Reshaping a minibinder for a hemerythrin domain

The target is a hemerythrin domain-containing protein from Betaproteobacteria: MKRSFPLIQLSREHHTALVLAKRAGTCVGDAAASAALLSRINSEYAPDLLAHFATEERELPGVVAPIAPSLILRLFNEHSQLRAFLARIHAGDVTALQPFGELLAAHVRFEERELFPCFETTSNN

The starting design is a 63-residue minibinder: MEESESERERRRRERRRREKAFIIMQQIRGIMRAFREFKKDGVSDETIEEALREALKEILENL

Structure prediction before any mutation:
Amino acid sequence: MKRSFPLIQLSREHHTALVLAKRAGTCVGDAAASAALLSRINSEYAPDLLAHFATEERELPGVVAPIAPSLILRLFNEHSQLRAFLARIHAGDVTALQPFGELLAAHVRFEERELFPCFETTSNN
Amino acid sequence: MEESESERERRRRERRRREKAFIIMQQIRGIMRAFREFKKDGVSDETIEEALREALKEILENL
């Protein structure tokens, strides 16, 4: 699906997020893989993810909230959960990996299938 | 000596309750942050009220 500015870079970052989500799911039951992924999330992925969430929270509400406030409520709701999962991961809680990955994947799909199209339709009118 | 089936079921129930509370707390935090954005972006009070009613209804349905 082709995105317009400013969604192009956000959508590219979603590809990385989906790979991470898949890895978080495949670590279940593998203590060494879980510890390694937790460490990599903390050092590499979390800063980029947090910046991604902040960009969306800055750029999307002004366009989307007047016509589809429920989408923005969901955006902030799921970002709050993802940030809290990242905080648990930062504290070493490997049990947060699976629910984090599941929510991250669902969240990316929500943004690509519902939120971003709404933003583009509204911005083009 | 060994944990009974009844005790294992109780612990599973408590864990599910704790995770549910965790999720609800984050939903509320997210709603509060979104509300501040709506006010900043000039979203009408009527639109905000309607959206908040829907969000709270969804939370209550999952209690």
């Amino acid at each position: 699906m082709k995105r317009s500015f400013p969604l192009i870079q956000l959508s590219r970052e979603h590809h990385t997020a989906l790979v991470l989500a898949k890895r978080a799911g495949t670590c279940v039951g593998d203590a060494a893989a879980s510890a390694a992924l937790l460490s990599r999330i903390n050092s590499e992925y979390a800063p980029d993810l947090l910046a991604h969430f902040a960009t969306e929270e800055r750029e999307l509400p002004g366009v989307v909230a007047p016509i589809a406030p429920s989408l923005i409520l969901r955006l902030f709701n799921e970002h709050s959960q993802l940030r809290a999962f990242l905080a648990r991961i930062h504290a070493g809680d490997v049990t947060a990996l699976q629910p984090f990955g599941e929510l991250l994947a669902a969240h990316v799909r929500f943004e690509e299938r519902e939120l971003f199209p709404c933003f583009e339709t509204t911005s083009n009118n | 000596m060994e944990e009974s089936e009844s005790e294992r079921e109780r612990r599973r129930r408590e864990r599910r309750r704790r995770e549910k509370a965790f999720i609800i707390m984050q939903q509320i935090r997210g709603i509060m942050r979104a509300f501040r954005e709506f006010k900043k972006d000039g979203v009408s009070d009527e639109t905000i009220e309607e959206a908040l009613r829907e969000a709270l209804k969804e939370i209550l349905e999952n209690l």

The site is a helical surface of the target, running from Glu57 and Pro61 past Pro69, Leu73 and Phe76 to Ser80, Phe85 and Arg88. The binder lays its first helix along it, with the second helix reaching Pro69. Every structure and binding effect here comes from a prediction model, and none is measured.

Problem: What does F22Y do? The binder's Phe22 rests against the target's Ala84, Phe85 and Arg88.

Solution: The design is predicted to bind worse. Tyr22 keeps only Ala84, perhaps because making room for its hydroxyl shifts the ring.

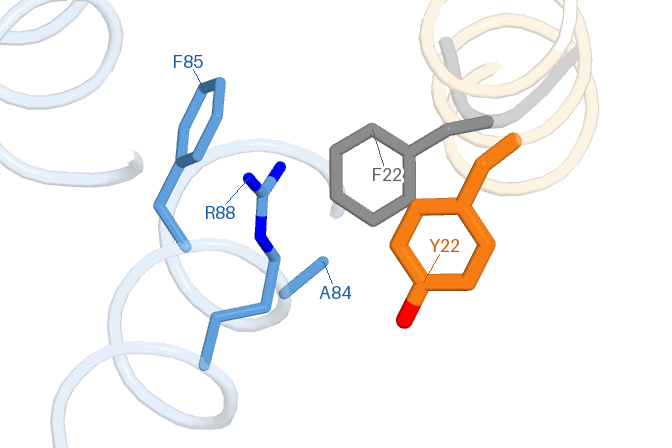
F22Y beside target Ala84, Phe85 and Arg88, with the old side chain gray, the new one orange and target residues blue. Only one of the repeated predictions is pictured each time, with dashes for its possible hydrogen bonds; the discussion ignores those that don't recur across predictions.

Problem: How does I23S+G30Y+R33D fare? Ile23 grazes the target's Gln81 and Phe85, and Gly30 lies near Phe76, Asn77 and Ser80. Arg33 forms a salt bridge with Glu57 and touches Phe76, close to the like-charged Arg83.

Solution: Predicted binding is far worse, with no reliable placement of the binder. A ring at position 30 may not fit, and Asp33 could repel Glu57, but the causes cannot be separated.

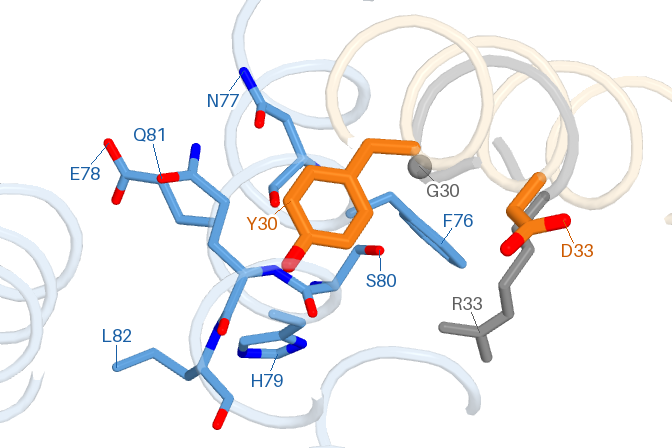
G30Y and R33D, laid onto the earlier design's pose, beside target Phe76, Asn77 and Ser80.

Problem: What about R29E+I31V+E46R? Arg29 brushes the target's Ser80, Ile31 sits against Leu73, and Glu46, on the second helix, has no lasting target contact.

Solution: Together they are predicted to weaken binding greatly, leaving the complex uncertain. The modest original contacts do not explain so large an effect.

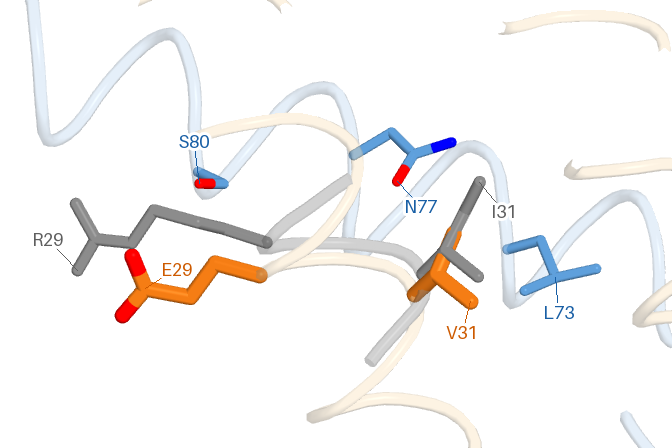
I31V and R29E near target Leu73, Asn77 and Ser80.

Problem: What happens with F22L, which replaces the ring lying on the target's Ala84, Phe85 and Arg88?

Solution: This design is predicted to bind far worse and has no trustworthy pose. Leucine is hydrophobic too, so taken with tyrosine, the result suggests that the patch suits a flat, wholly nonpolar ring.

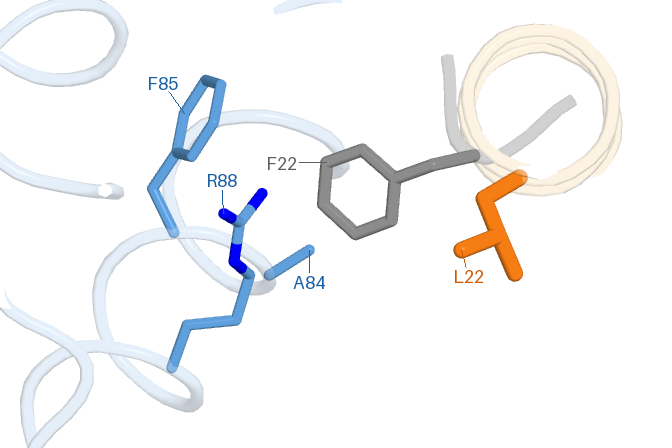
F22L beside target Ala84, Phe85 and Arg88.

Problem: How does A51Q change things? Ala51, on the binder's second helix, touches the target's Pro69.

Solution: It is predicted to strengthen binding and becomes the running best. Gln51 keeps Pro69, reaches Ser70 and hydrogen bonds to that residue's backbone. A longer, polar side chain probably bridges a gap that alanine cannot.

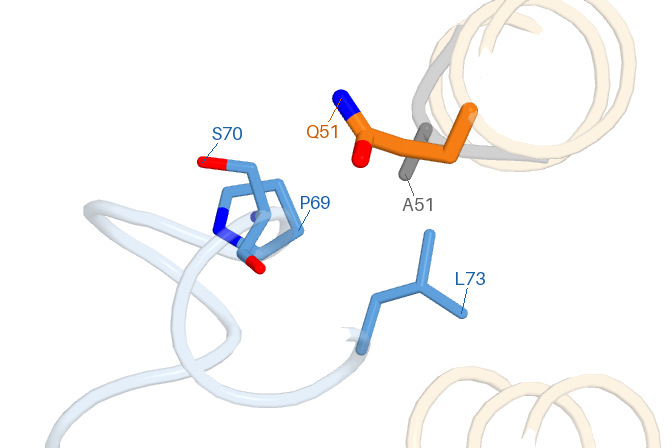
A51Q with target Pro69, Ser70 and Leu73.

Problem: What comes of E37L? The binder's Glu37 lies against the target's Pro61 and Phe76.

Solution: Predicted binding weakens, so glutamate stays. Leu37 touches the same residues, and the contacts do not explain the loss. Nonpolar neighbors alone are no guarantee that leucine will help.

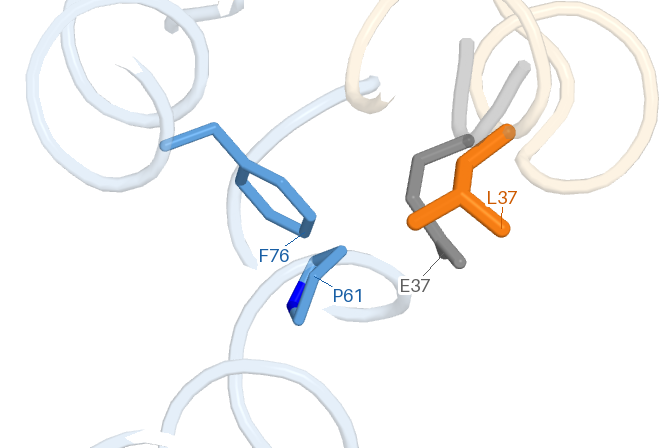
E37L next to target Pro61 and Phe76.

Problem: What is the effect of A34G? Ala34 points its methyl group at the target's Leu73 and Phe76.

Solution: The design is predicted to bind better and takes over as the running best. Gly34 only grazes those residues. The helices may sit close enough here to need little side chain, though the contacts show no clear source for the gain.

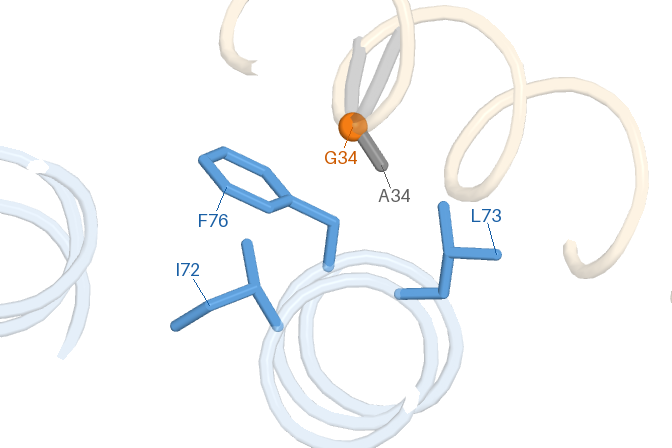
A34G facing target Ile72, Leu73 and Phe76.

Problem: How does D41L play out? Asp41, at the end of the binder's first helix, meets the target's Pro61, Gly62 and Ala65.

Solution: This mutation is predicted to strengthen binding and is carried forward. Leu41 covers Pro61 and Gly62, whose side chains offer a charge no partner, so a nonpolar group plausibly suits them. Elsewhere, Gln27 gains contact with the target's Gln81, Glu37 with Pro61 and Gln51 with Leu73, while Gln26 loses its packing on Ser80 and Val43 leaves Ala65.

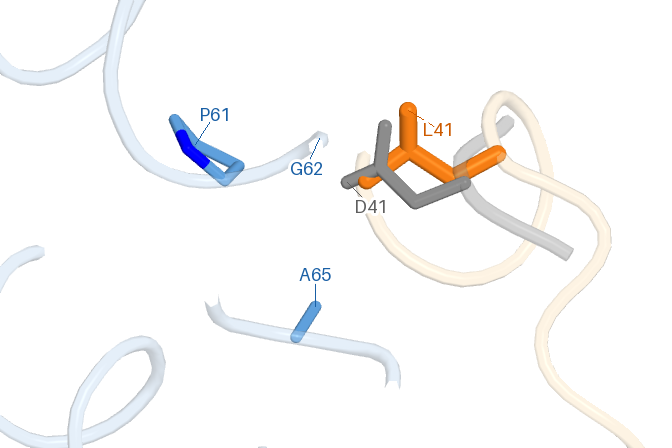
D41L beside target Pro61, Gly62 and Ala65.

Problem: What does Q27W+R33Q+Q51Y do? Gln27 touches the target's Asn77 and Gln81, Arg33 meets Glu57 and Phe76, and Gln51 lies over Pro69, Ser70 and Leu73.

Solution: The combination is predicted to bind far worse, and its position on the target is unresolved. The large rings may crowd places that suit a flexible glutamine, but no single mutation can be blamed.

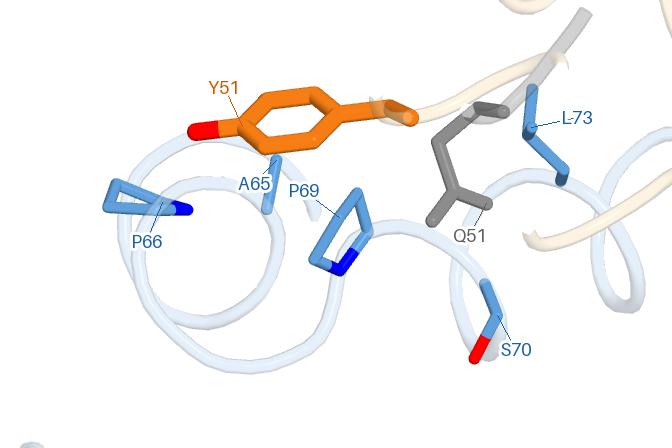
Q51Y near target Pro69, Ser70 and Leu73.

Problem: And F22Q+I31N+G34V? Phe22 covers the target's Ala84, Phe85 and Arg88, Ile31 skims Leu73 and Asn77, and Gly34 lies near Leu73 and Phe76.

Solution: Predicted binding drops sharply, with no dependable pose. Losing the ring at position 22 fits the earlier results, although the polar Asn31 and branched Val34 may contribute.

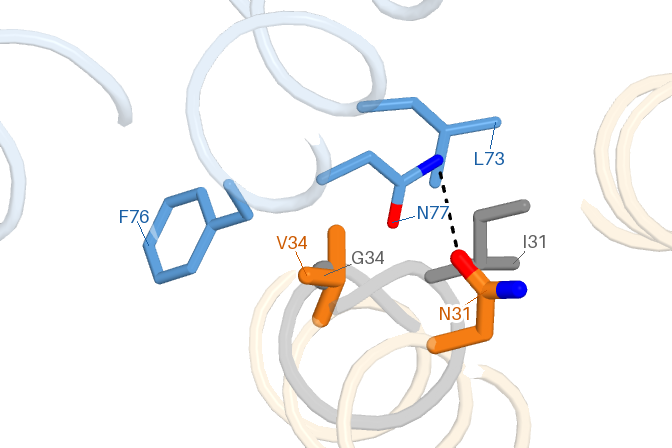
G34V and I31N by target Leu73, Phe76 and Asn77.

Problem: Does R15F matter? The binder's Arg15 makes no persistent contact with the target.

Solution: The design is predicted to bind about the same and is not kept. Phe15 reaches the target's Thr95, but this contact outside the main site seems to add little.

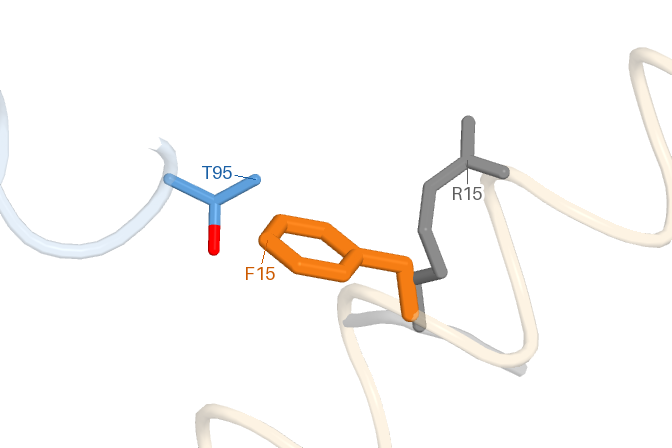
R15F next to target Thr95.

Problem: What follows from E19D+R33K+F38Y? Glu19 pairs with the target's Arg88, Arg33 pairs with Glu57, and Phe38 nestles among Ala65, Pro69, Ile72 and Leu73.

Solution: These chemically mild mutations are predicted to weaken binding greatly. The shorter Asp19 no longer reaches Arg88, and Lys33 loses Glu57 while staying near Phe76 and Arg83. Tyr38 keeps its neighbors and hydrogen bonds to the Pro69 backbone, and Ile31 replaces Gln51 against Leu73. The lost charge pairs or a poorly accommodated hydroxyl could be responsible, but none is tested alone here.

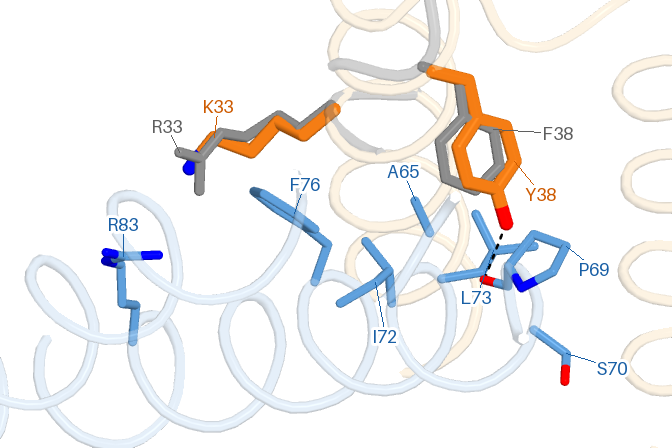
F38Y and R33K with target Ala65, Pro69, Ile72, Leu73, Phe76 and Arg83.

Problem: How does Q26A+I31V+F35L fare? Gln26 touches the target's Gln81 and Ala84 and has a backbone hydrogen bond to Ser80. Ile31 skims Leu73 and Asn77, and Phe35 leans on Leu73.

Solution: It is predicted to bind better, making it the running best. Ala26 keeps the hydrogen bond and Gln81, Val31 and Leu35 retain their predecessors' contacts, and Gln51 leaves Leu73. The binder's Gly30 gains a backbone hydrogen bond to Ser80. Smaller side chains may let the helix settle closer, though the credit belongs to the set.

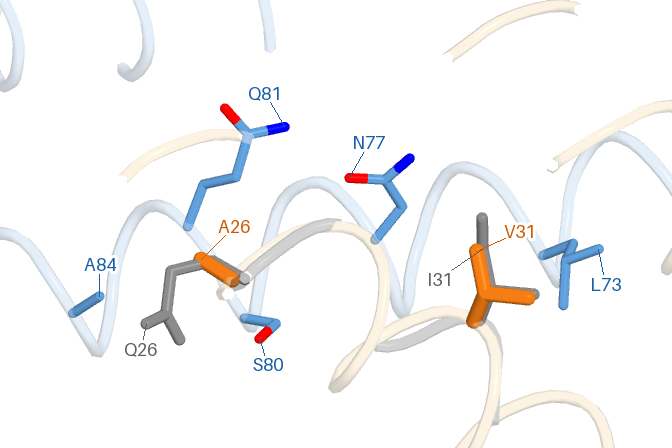
Q26A and I31V near target Leu73, Asn77, Ser80, Gln81 and Ala84.

Problem: What does the reversal V31I show? Val31 lightly touches the target's Leu73 and Asn77.

Solution: Predicted binding is essentially unchanged, and valine stays. Ile31 makes the same faint contacts. The preceding gain therefore probably comes from Q26A, F35L or both, and I31V is an unlikely culprit in R29E+I31V+E46R.

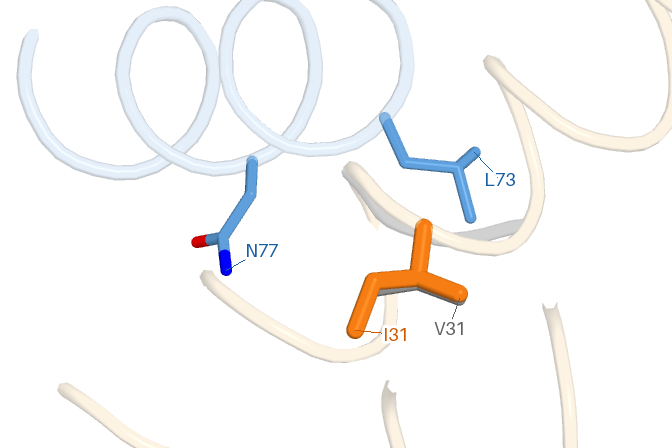
V31I beside target Leu73 and Asn77.

Problem: What happens with G34L? Gly34 sits just within reach of the target's Leu73 and Phe76.

Solution: The mutation is predicted to weaken binding. Leu34 presses on Ile72, Leu73 and Phe76, and the binder's Glu54 and Ala55 reach Leu73. However, Gln27 loses Asn77 and Gln81, and Leu35 loses Leu73. The added bulk probably pushes the helix out of position.

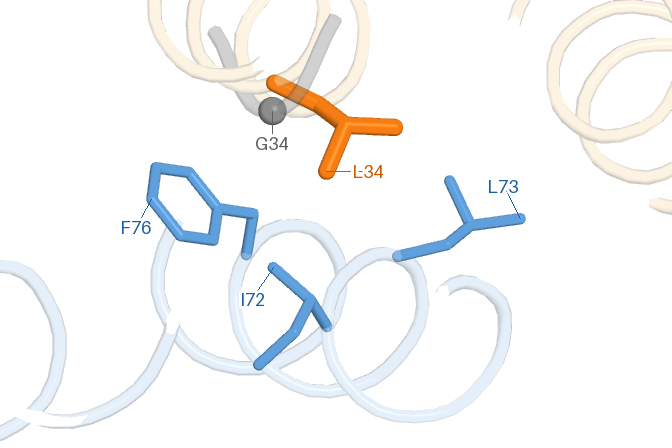
G34L against target Ile72, Leu73 and Phe76.

Problem: How does R33H compare? Arg33 bridges to the target's Glu57 and lies on Phe76, with Arg83 nearby.

Solution: The design is predicted to bind about as well, and arginine is retained. His33 keeps Phe76 but gives up the salt bridge, and Glu37 loses Pro61. Relief from repulsion by Arg83 may offset these losses. The Glu57 bridge thus looks dispensable, and its loss alone is unlikely to explain the earlier setbacks.

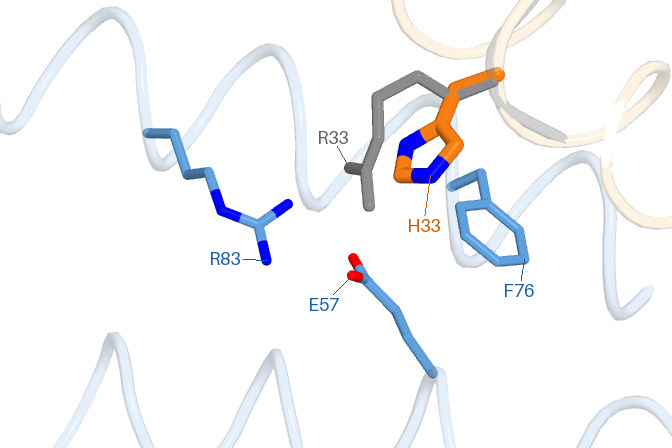
R33H with target Glu57, Phe76 and Arg83.

Problem: What does G34A do in this setting? Gly34 again has only glancing contact with the target's Leu73 and Phe76.

Solution: Predicted binding stays about level, so glycine remains. Ala34 contacts both residues and Ala55 gains Leu73, while Gly30 loses its Ser80 hydrogen bond and Leu35 leaves Leu73. Glycine's earlier advantage apparently depends on the surrounding residues, and either small side chain fits here.

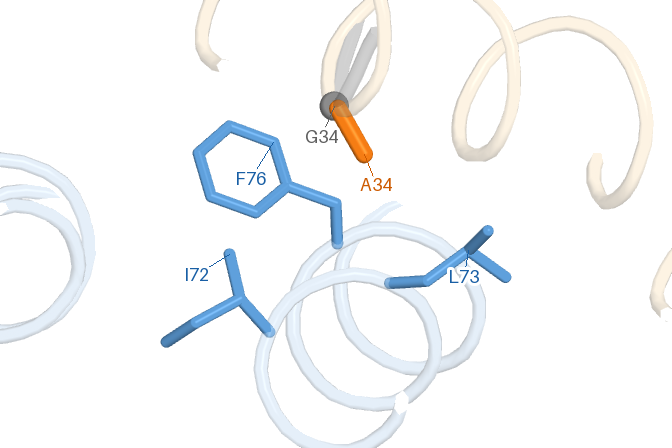
G34A facing target Ile72, Leu73 and Phe76.

The best design overall carries Q26A+I31V+A34G+F35L+D41L+A51Q. It has a confidently modelled interface and is predicted to bind far better than the start: MEESESERERRRRERRRREKAFIIMAQIRGVMRGLREFKKLGVSDETIEEQLREALKEILENL

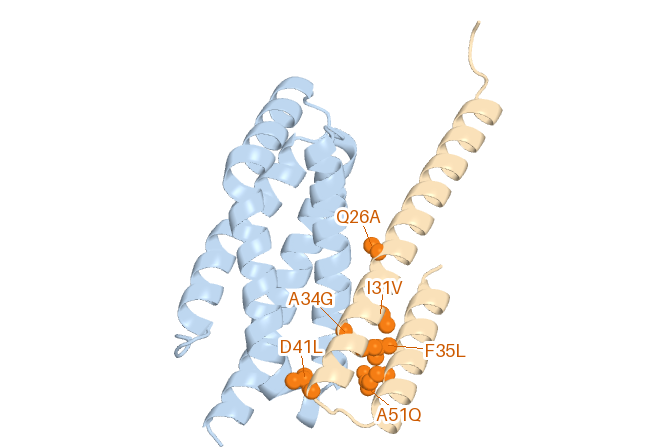
The final complex, with the target pale blue, the binder pale orange and side chains that differ from the start as orange spheres.

The predictions favor a helix with a nonpolar anchor toward each end and small residues between them. Phenylalanine at binder position 22 suits the target's Ala84, Phe85 and Arg88, with Glu19 pairing with Arg88 alongside. Phe38 covers Ala65, Pro69, Ile72 and Leu73, though it is never changed alone. Leucine at 41 suits Pro61 and Gly62, and glutamine at 51 reaches the Ser70 backbone.

In the middle, the predictions favor glycine or alanine at 34, and the best design has Ala26 and Gly30 against Ser80 and Leu35 on Leu73. Position 31 accepts valine or isoleucine, and position 33 arginine or histidine. The changes to avoid are tyrosine or leucine at 22, bulk at 34 and leucine in place of Glu37. Large rings at 27, 30 and 51 are also suspect, but they appear only alongside other mutations.